Mutating a Minibinder Against a Ubiquinone-Binding Protein

A leucine on a strand of the target, ringed by binder side chains, was the landmark of this site. The target was a ubiquinone-binding protein from a Gammaproteobacteria bacterium, and the binder was a helical miniprotein of 83 residues. All structures and outcomes here were predicted by computer, and none was checked by experiment.

Target sequence: MPQINRSALMPFSQKDIFNLVNDVEAYPDFLPWCSSAKVLEKTCDQVLAKLTLKKVGVSYELVTRNRLSPFNLIDIEFVEGPLQSLKGVWLFTELGDLGCKVEMSLSFELKKRFIDKAMGTLLENAAEDMVSLFSARAASVLTEL

Starting binder sequence: MELTMEEILKKLNEDELFLFISVIIAILSGEPFKPNPKNYSENPELYKAFLKKFEEVVKKMSKEQLKNIHKIAKKIYYKKKKR

Here is the predicted structure of the unmutated complex.
Amino acid sequence: MPQINRSALMPFSQKDIFNLVNDVEAYPDFLPWCSSAKVLEKTCDQVLAKLTLKKVGVSYELVTRNRLSPFNLIDIEFVEGPLQSLKGVWLFTELGDLGCKVEMSLSFELKKRFIDKAMGTLLENAAEDMVSLFSARAASVLTEL
Amino acid sequence: MELTMEEILKKLNEDELFLFISVIIAILSGEPFKPNPKNYSENPELYKAFLKKFEEVVKKMSKEQLKNIHKIAKKIYYKKKKR
């Protein structure tokens, strides 16, 4: 499946955007497809989280491990869920006093044994809307530079 | 170490560079910049806010500094567009 890439320029600091994205337990507050998010384990450079993703009448659980390179990179690894694989990367590039460039890429493969097109569509739509939803959240809760 | 404007410009993609060049041209020509919403449909208000900050920075530059930054931005832009 093709890789989904999205980017935005934001008038907020690299650190503030990084911390916004890394606050996984806040995801249900502003991501409509995320009904719950729980941090299972957290260290200085890793976050293990369980996300419940919801589409009309159906829910899926996804466990990911985020590897952190503060404040420029979050590498998302698949641990467990209704997928064969998932790989994601958030990249945050400081643009001096102007703000930050935010980039997100995501790719995944569905399991061959039982194909769940609803899960595939949900993830595709979530990935396509991800940067936009985080941009709106940033405007709501962060202070501009 | 502080980032120079050239270093910032090198981090931008083609569409982002086009917007920065458009702001510089508007300031050099004395015409108001009119953003194209097609380029930043994801969040128009953040798009306007970010470009306003860039406009504020470049308005403080001398005309000579602006012409130099314009040359640099165009060089980077056309290099990326060919590749």

That leucine, target Leu98, met the binder's Ile8, Phe20, Phe50, Lys53, Phe54 and Val57. Each step mutated the current lead, meaning the best binder so far, and was compared with it.

The first step combined Asn13 to Val, Glu16 to Arg and Phe50 to Leu. Relative to the starting binder, these greatly weakened the predicted association, and the variant could not be placed reliably. Phe50, in helix 3, had covered target Leu9, Met10, Pro11, Leu95 and Leu98, a broad greasy patch that leucine might fill poorly. Glu16, in helix 2, had formed a salt bridge with target Lys101, which arginine would repel. Asn13, in a loop, had only grazed the target.

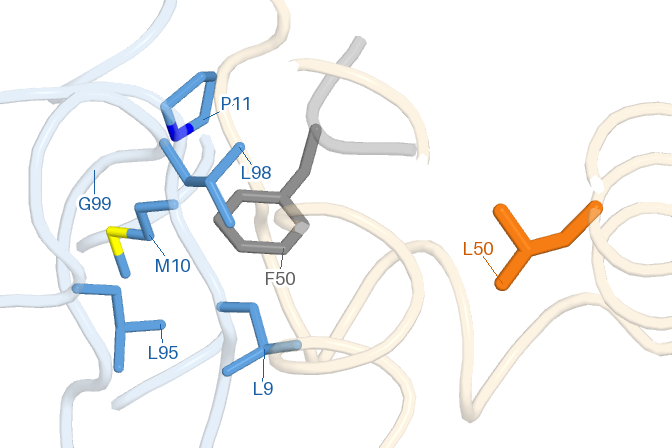
Phe50 to Leu, overlaid on the earlier pose near target Leu9, Pro11, Leu95 and Leu98, with the old side chain gray, the new one orange and target residues blue. The close-ups each come from a single predicted structure, whose polar contacts are dashed; the text follows the consensus of the predictions, so the two can differ.

Once the binder acquired Leu3 to His, Ile8 to Phe and Asn43 to Ala, the modelled complex was less stable, and its arrangement was uncertain. Leu3, in the opening loop, had rested on target Leu95, while Ile8, in helix 1, had spanned target Leu95 and Leu98. A more polar residue at the first position or a bulky ring at the second may have spoiled this packing. Asn43 had made little contact.

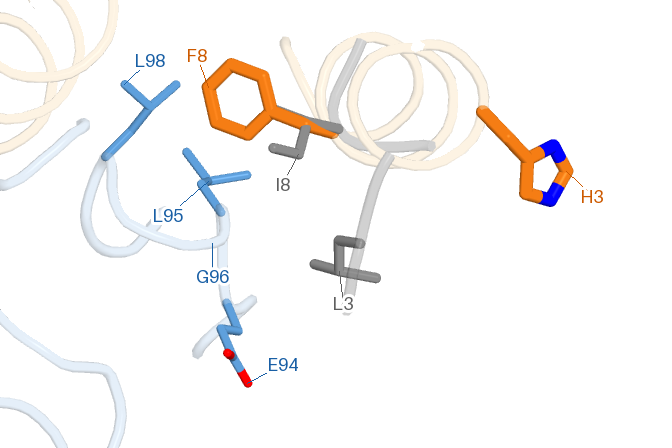
Ile8 to Phe and Leu3 to His, overlaid on the earlier pose near target Leu95 and Leu98.

With Ile8 to Val, Glu16 to Leu and Phe50 to Val, the predicted hold on the target was looser than the current lead's. No dependable structure emerged. Both valines offered less surface to target Leu95 and Leu98, and leucine could not pair with the charge of target Lys101, so any of these mutations might have contributed.

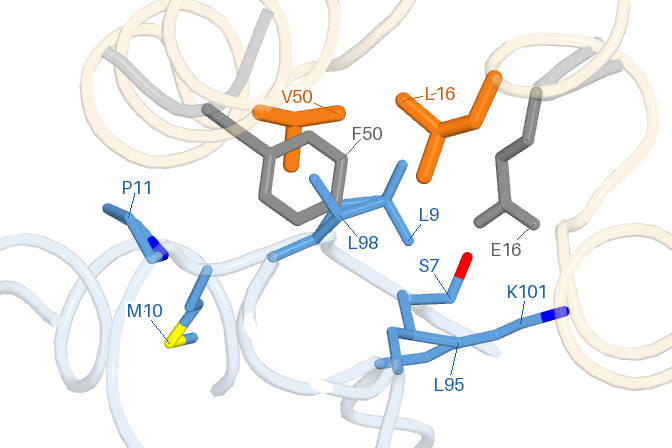
Phe50 to Val and Glu16 to Leu, overlaid on the earlier pose near target Leu9, Leu98 and Lys101.

The next step paired Ile8 to Leu with Phe50 to Val. For predicted binding, this was harmful, and the binder's position was again unresolved. Glu16 was intact and leucine matched isoleucine in size, so suspicion fell on the loss of the Phe50 ring, although altered branching at position 8 could also have mattered.

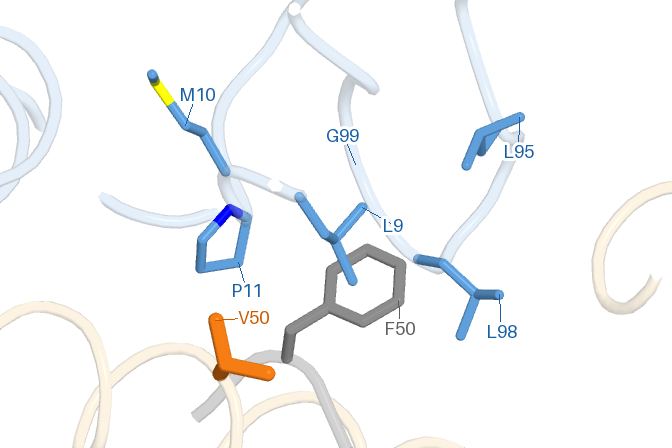
Phe50 to Val beside target Leu9, Met10, Pro11, Leu95 and Leu98.

For Glu2 to Lys, Asn13 to Asp and Glu42 to His, the computed verdict was an improved binder. Glu2, in the opening loop, had lacked a steady partner, whereas Lys2 formed a salt bridge with target Asp97. Asp13 remained peripheral, and the loop residue His42 gave up a backbone hydrogen bond to target Ser132. The new charge pair was the likeliest explanation, though it was not tested alone. All three mutations were carried forward.

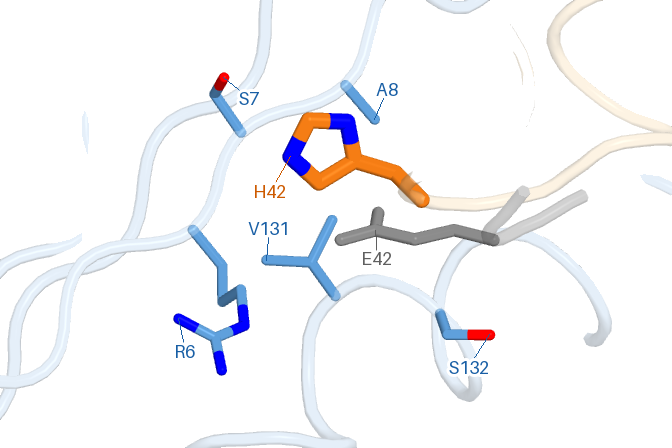
Glu42 to His beside target Arg6, Ser7 and Ser132.

Under Leu3 to Asn and Lys11 to Asn, predicted binding was worse. Polar Asn3 only brushed the target Leu95 on which Leu3 had packed. In helix 1, Asn11 kept the lysine's contact with target Thr93 and its backbone hydrogen bond to target Lys101, but also lost Leu95. So did the binder's Leu12. Despite gains around target Leu9, uncovering Leu95 was probably costly.

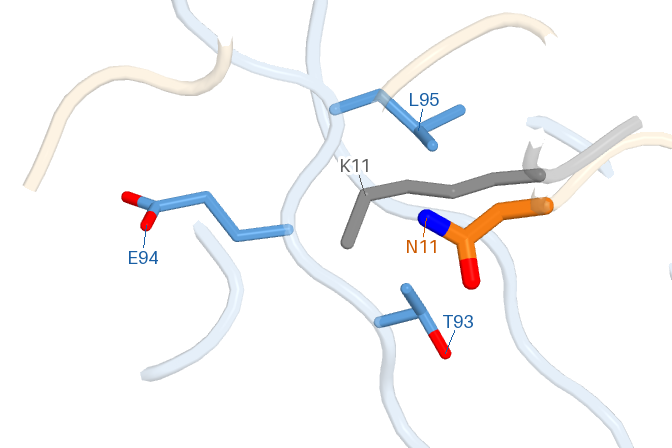
Lys11 to Asn beside target Thr93, Glu94 and Leu95.

Ile8 to Met together with Lys11 to Ser sharply weakened the predicted association, leaving no trustworthy binding geometry. Serine lacked the long hydrocarbon stem that lysine had laid across target Thr93 and Leu95. Flexible methionine may also have fitted the target's leucines less snugly than isoleucine.

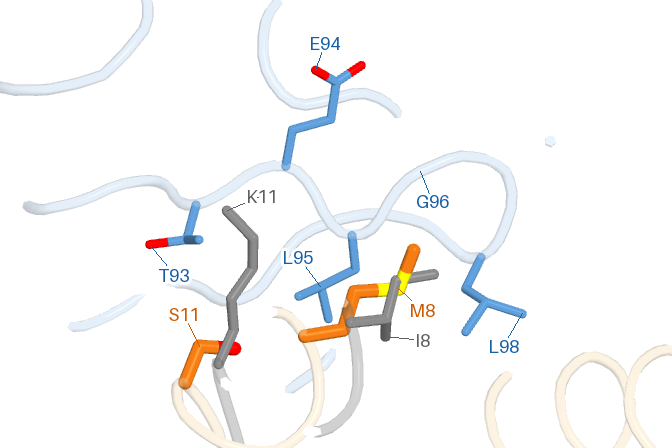
Lys11 to Ser and Ile8 to Met beside target Thr93, Leu95 and Leu98.

Given Leu19 to Ala, Leu46 to Glu and Lys53 to Met, the complex was expected to be much less stable, and it could not be modelled with confidence. In helix 3, Leu46 had touched target Met10, Pro11 and Ser135, a poor setting for a charge. Lys53 had packed on target Leu98 and hydrogen-bonded to the backbone of target Leu145, a bond that methionine's side chain could not supply. Leu19 had no regular target partner but may have supported the fold.

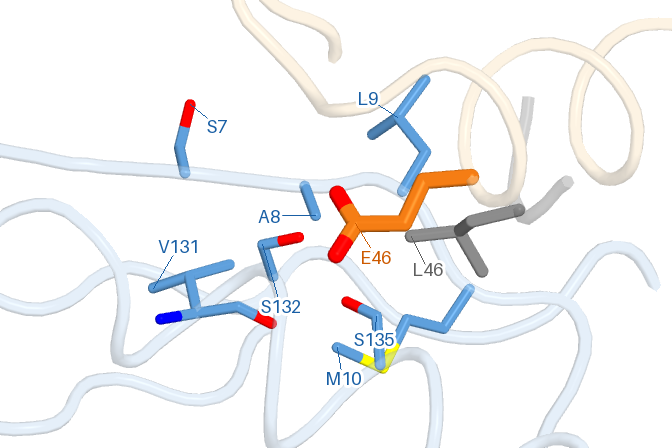
Leu46 to Glu, overlaid on the earlier pose near target Leu9, Met10 and Ser135.

Judged against the current lead, a variant with Ile8 to Ala, Lys11 to Asn and Glu16 to Leu had a far looser predicted hold. Its placement was doubtful. The shorter side chains presumably exposed target Leu95, while the salt bridge to target Lys101 was no longer possible.

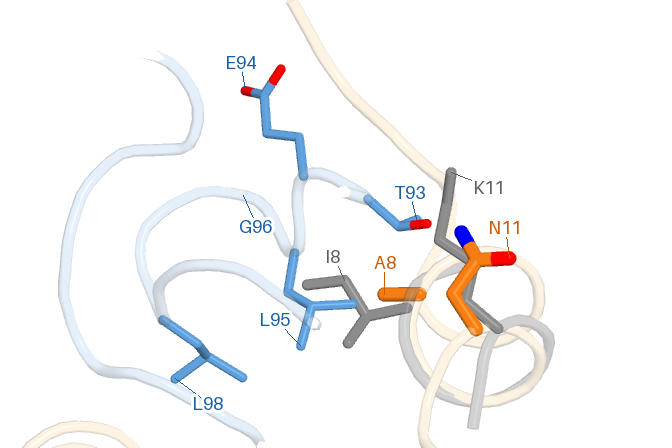
Lys11 to Asn and Ile8 to Ala, overlaid on the earlier pose near target Thr93, Leu95 and Leu98.

For predicted binding, Leu3 to Phe with Leu46 to Ser was essentially inconsequential. Phe3 lay on target Glu94 and Gly96 instead of Leu95. Ser46 traded the leucine's packing for a hydrogen bond to the backbone of target Leu9, against which the binder's Tyr47 now settled. Gains and losses may have cancelled, and the current lead was retained.

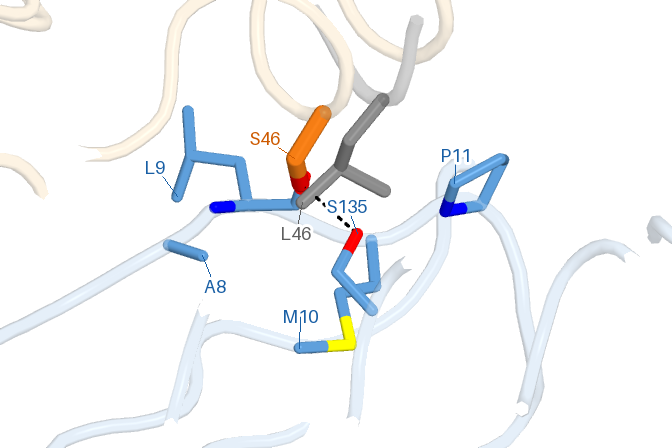
Leu46 to Ser beside target Leu9, Met10, Pro11 and Ser135.

The verdict on Lys11 to Tyr with Phe54 to Trp was a severely impaired binder in the model, with no clear way of docking. Lys11 had lain along target Thr93 and Leu95, and Phe54, in helix 3, against target Leu98. Both replacements were bulkier and may have crowded these contacts.

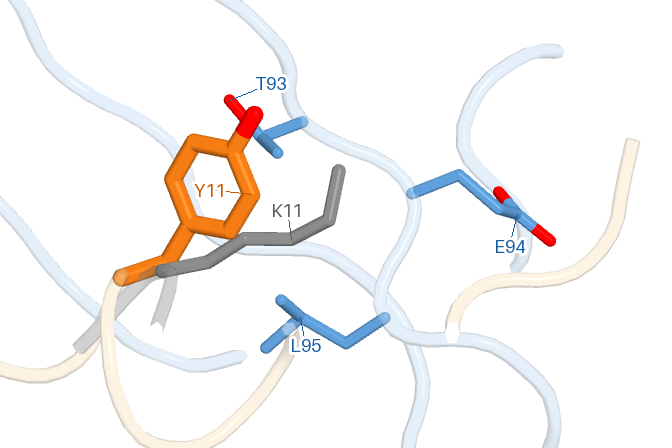
Lys11 to Tyr beside target Thr93, Glu94 and Leu95.

Under Leu12 to Ile and Glu16 to Lys, computed binding was far worse, and the complex was poorly defined. Like arginine earlier, lysine put a positive charge where glutamate had paired with target Lys101. Branching close to the backbone at position 12 may also have disturbed that loop's packing on target Leu95.

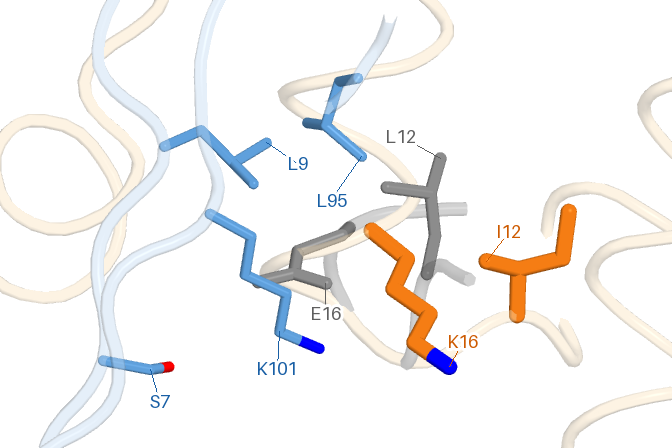
Glu16 to Lys and Leu12 to Ile, overlaid on the earlier pose near target Leu9, Leu95 and Lys101.

Relative to the current lead, Leu3 to Met with Leu46 to Ala strengthened the predicted association. Met3 kept target Leu95 and extended over Glu94 and Gly96. Ala46 gave up the leucine's packing and scarcely reached the target, but the binder's Leu12 and Tyr47 gained contact with target Leu9. The longer reach at position 3, a closer approach permitted by alanine, or both may have helped. Both mutations were kept.

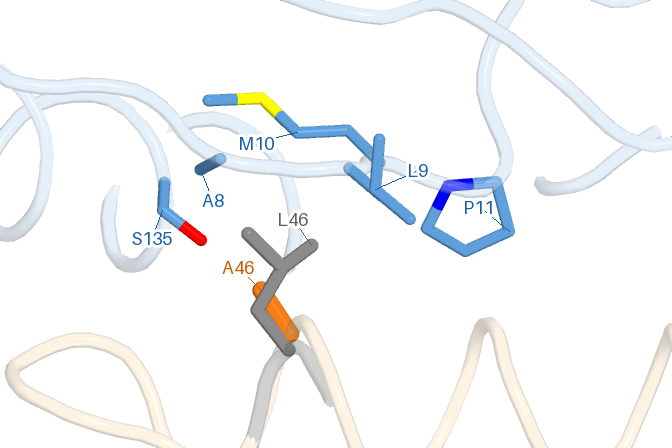
Leu46 to Ala beside target Leu9, Met10, Pro11 and Ser135.

When the binder acquired Lys11 to Asn and Phe50 to Glu, the modelled complex became far less stable and had no reliable structure. Glutamate replaced the ring that had covered the target's hydrophobic patch, where burying a charge would be expensive. Asn11 had earlier been compatible with a defined complex, which pointed toward position 50 as the larger problem.

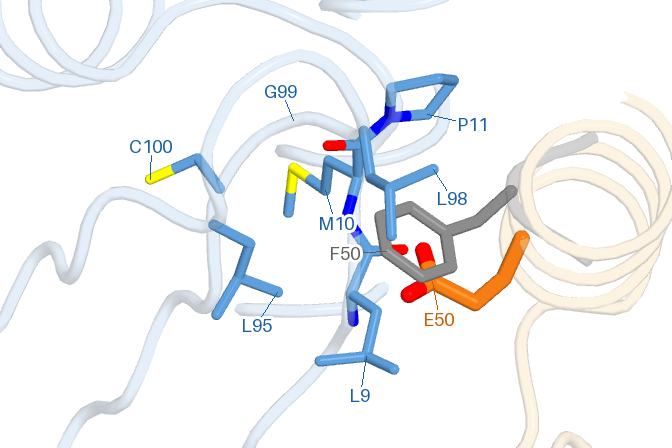
Phe50 to Glu, overlaid on the earlier pose near target Leu9, Pro11, Leu95 and Leu98.

With His42 to Glu and Tyr47 to Leu, the predicted hold on the target was much firmer. His42 had come to rest on target Arg6, and the restored glutamate formed a salt bridge with it, despite the like charge of target Asp129 nearby. In helix 3, Leu47 lost the tyrosine's packing on target Ala8 and Leu9. The salt bridge was a plausible cause, but the starting binder had carried Glu42 without forming it, so the surrounding mutations may have mattered too. This variant became the current lead.

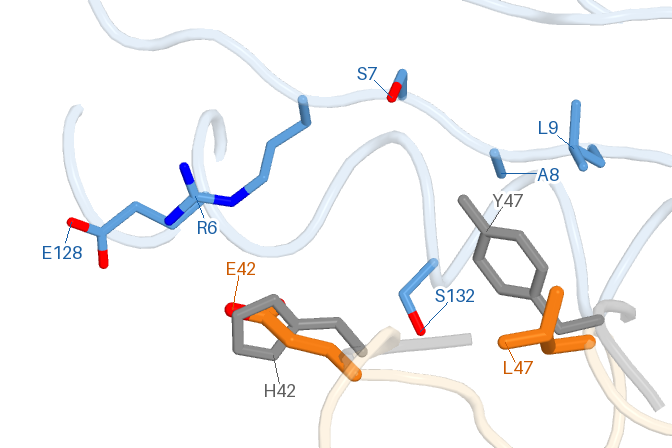
His42 to Glu and Tyr47 to Leu beside target Arg6, Ala8 and Leu9.

For predicted binding, Ile25 to Lys with Ile76 to Leu made little difference. These positions, in helices 2 and 4, had no lasting contact with the target before or after, and neither mutation was kept.

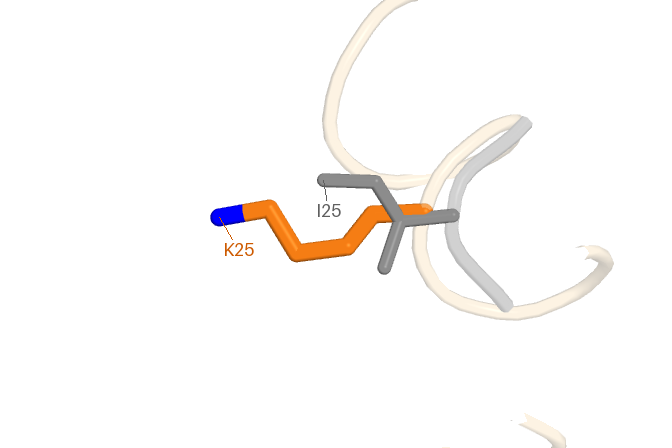
Ile25 to Lys, with no target residue near enough to be drawn.

The best design was therefore the one that gained Glu42 and Leu47. It differed from the start by Glu2 to Lys, Leu3 to Met, Asn13 to Asp, Leu46 to Ala and Tyr47 to Leu. It was predicted to bind far better, with a confidently modelled interface.

Final binder sequence: MKMTMEEILKKLDEDELFLFISVIIAILSGEPFKPNPKNYSENPEALKAFLKKFEEVVKKMSKEQLKNIHKIAKKIYYKKKKR

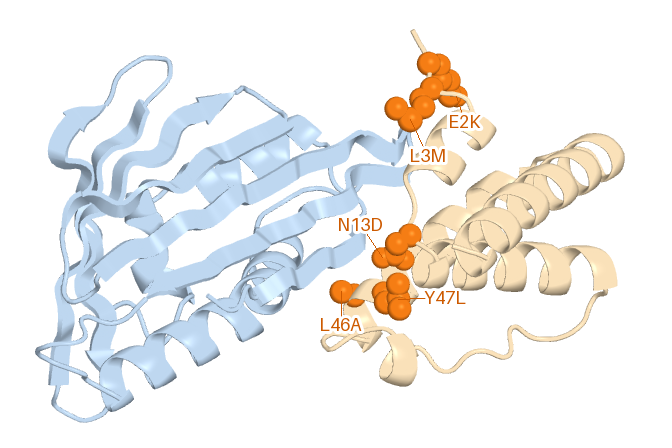
The final complex, with the target pale blue, the binder pale orange and side chains that differ from the start as orange spheres.

The predictions favored close hydrophobic cover for target Leu95 and Leu98. The binder's Met3, Ile8, Leu12 and the stem of Lys11 served the former, while Ile8, Phe20, Phe50, Phe54 and Val57 served the latter. Phe50 also covered target Leu9, Met10 and Pro11, and Lys53 joined packing on Leu98 with a hydrogen bond to the target's terminal Leu145. Around this core, the preferred charges were complementary: binder Lys2 for target Asp97, binder Glu16 for target Lys101 and binder Glu42 for target Arg6. Position 46 accepted a small, uncharged residue.

Because mutations always came in groups, the cautions were inferences. The models argued against a smaller or charged residue at binder position 50, loss of the acid at 16, reshaping Ile8, shortening Lys11, added bulk at 11 and 54, and a charge at 46.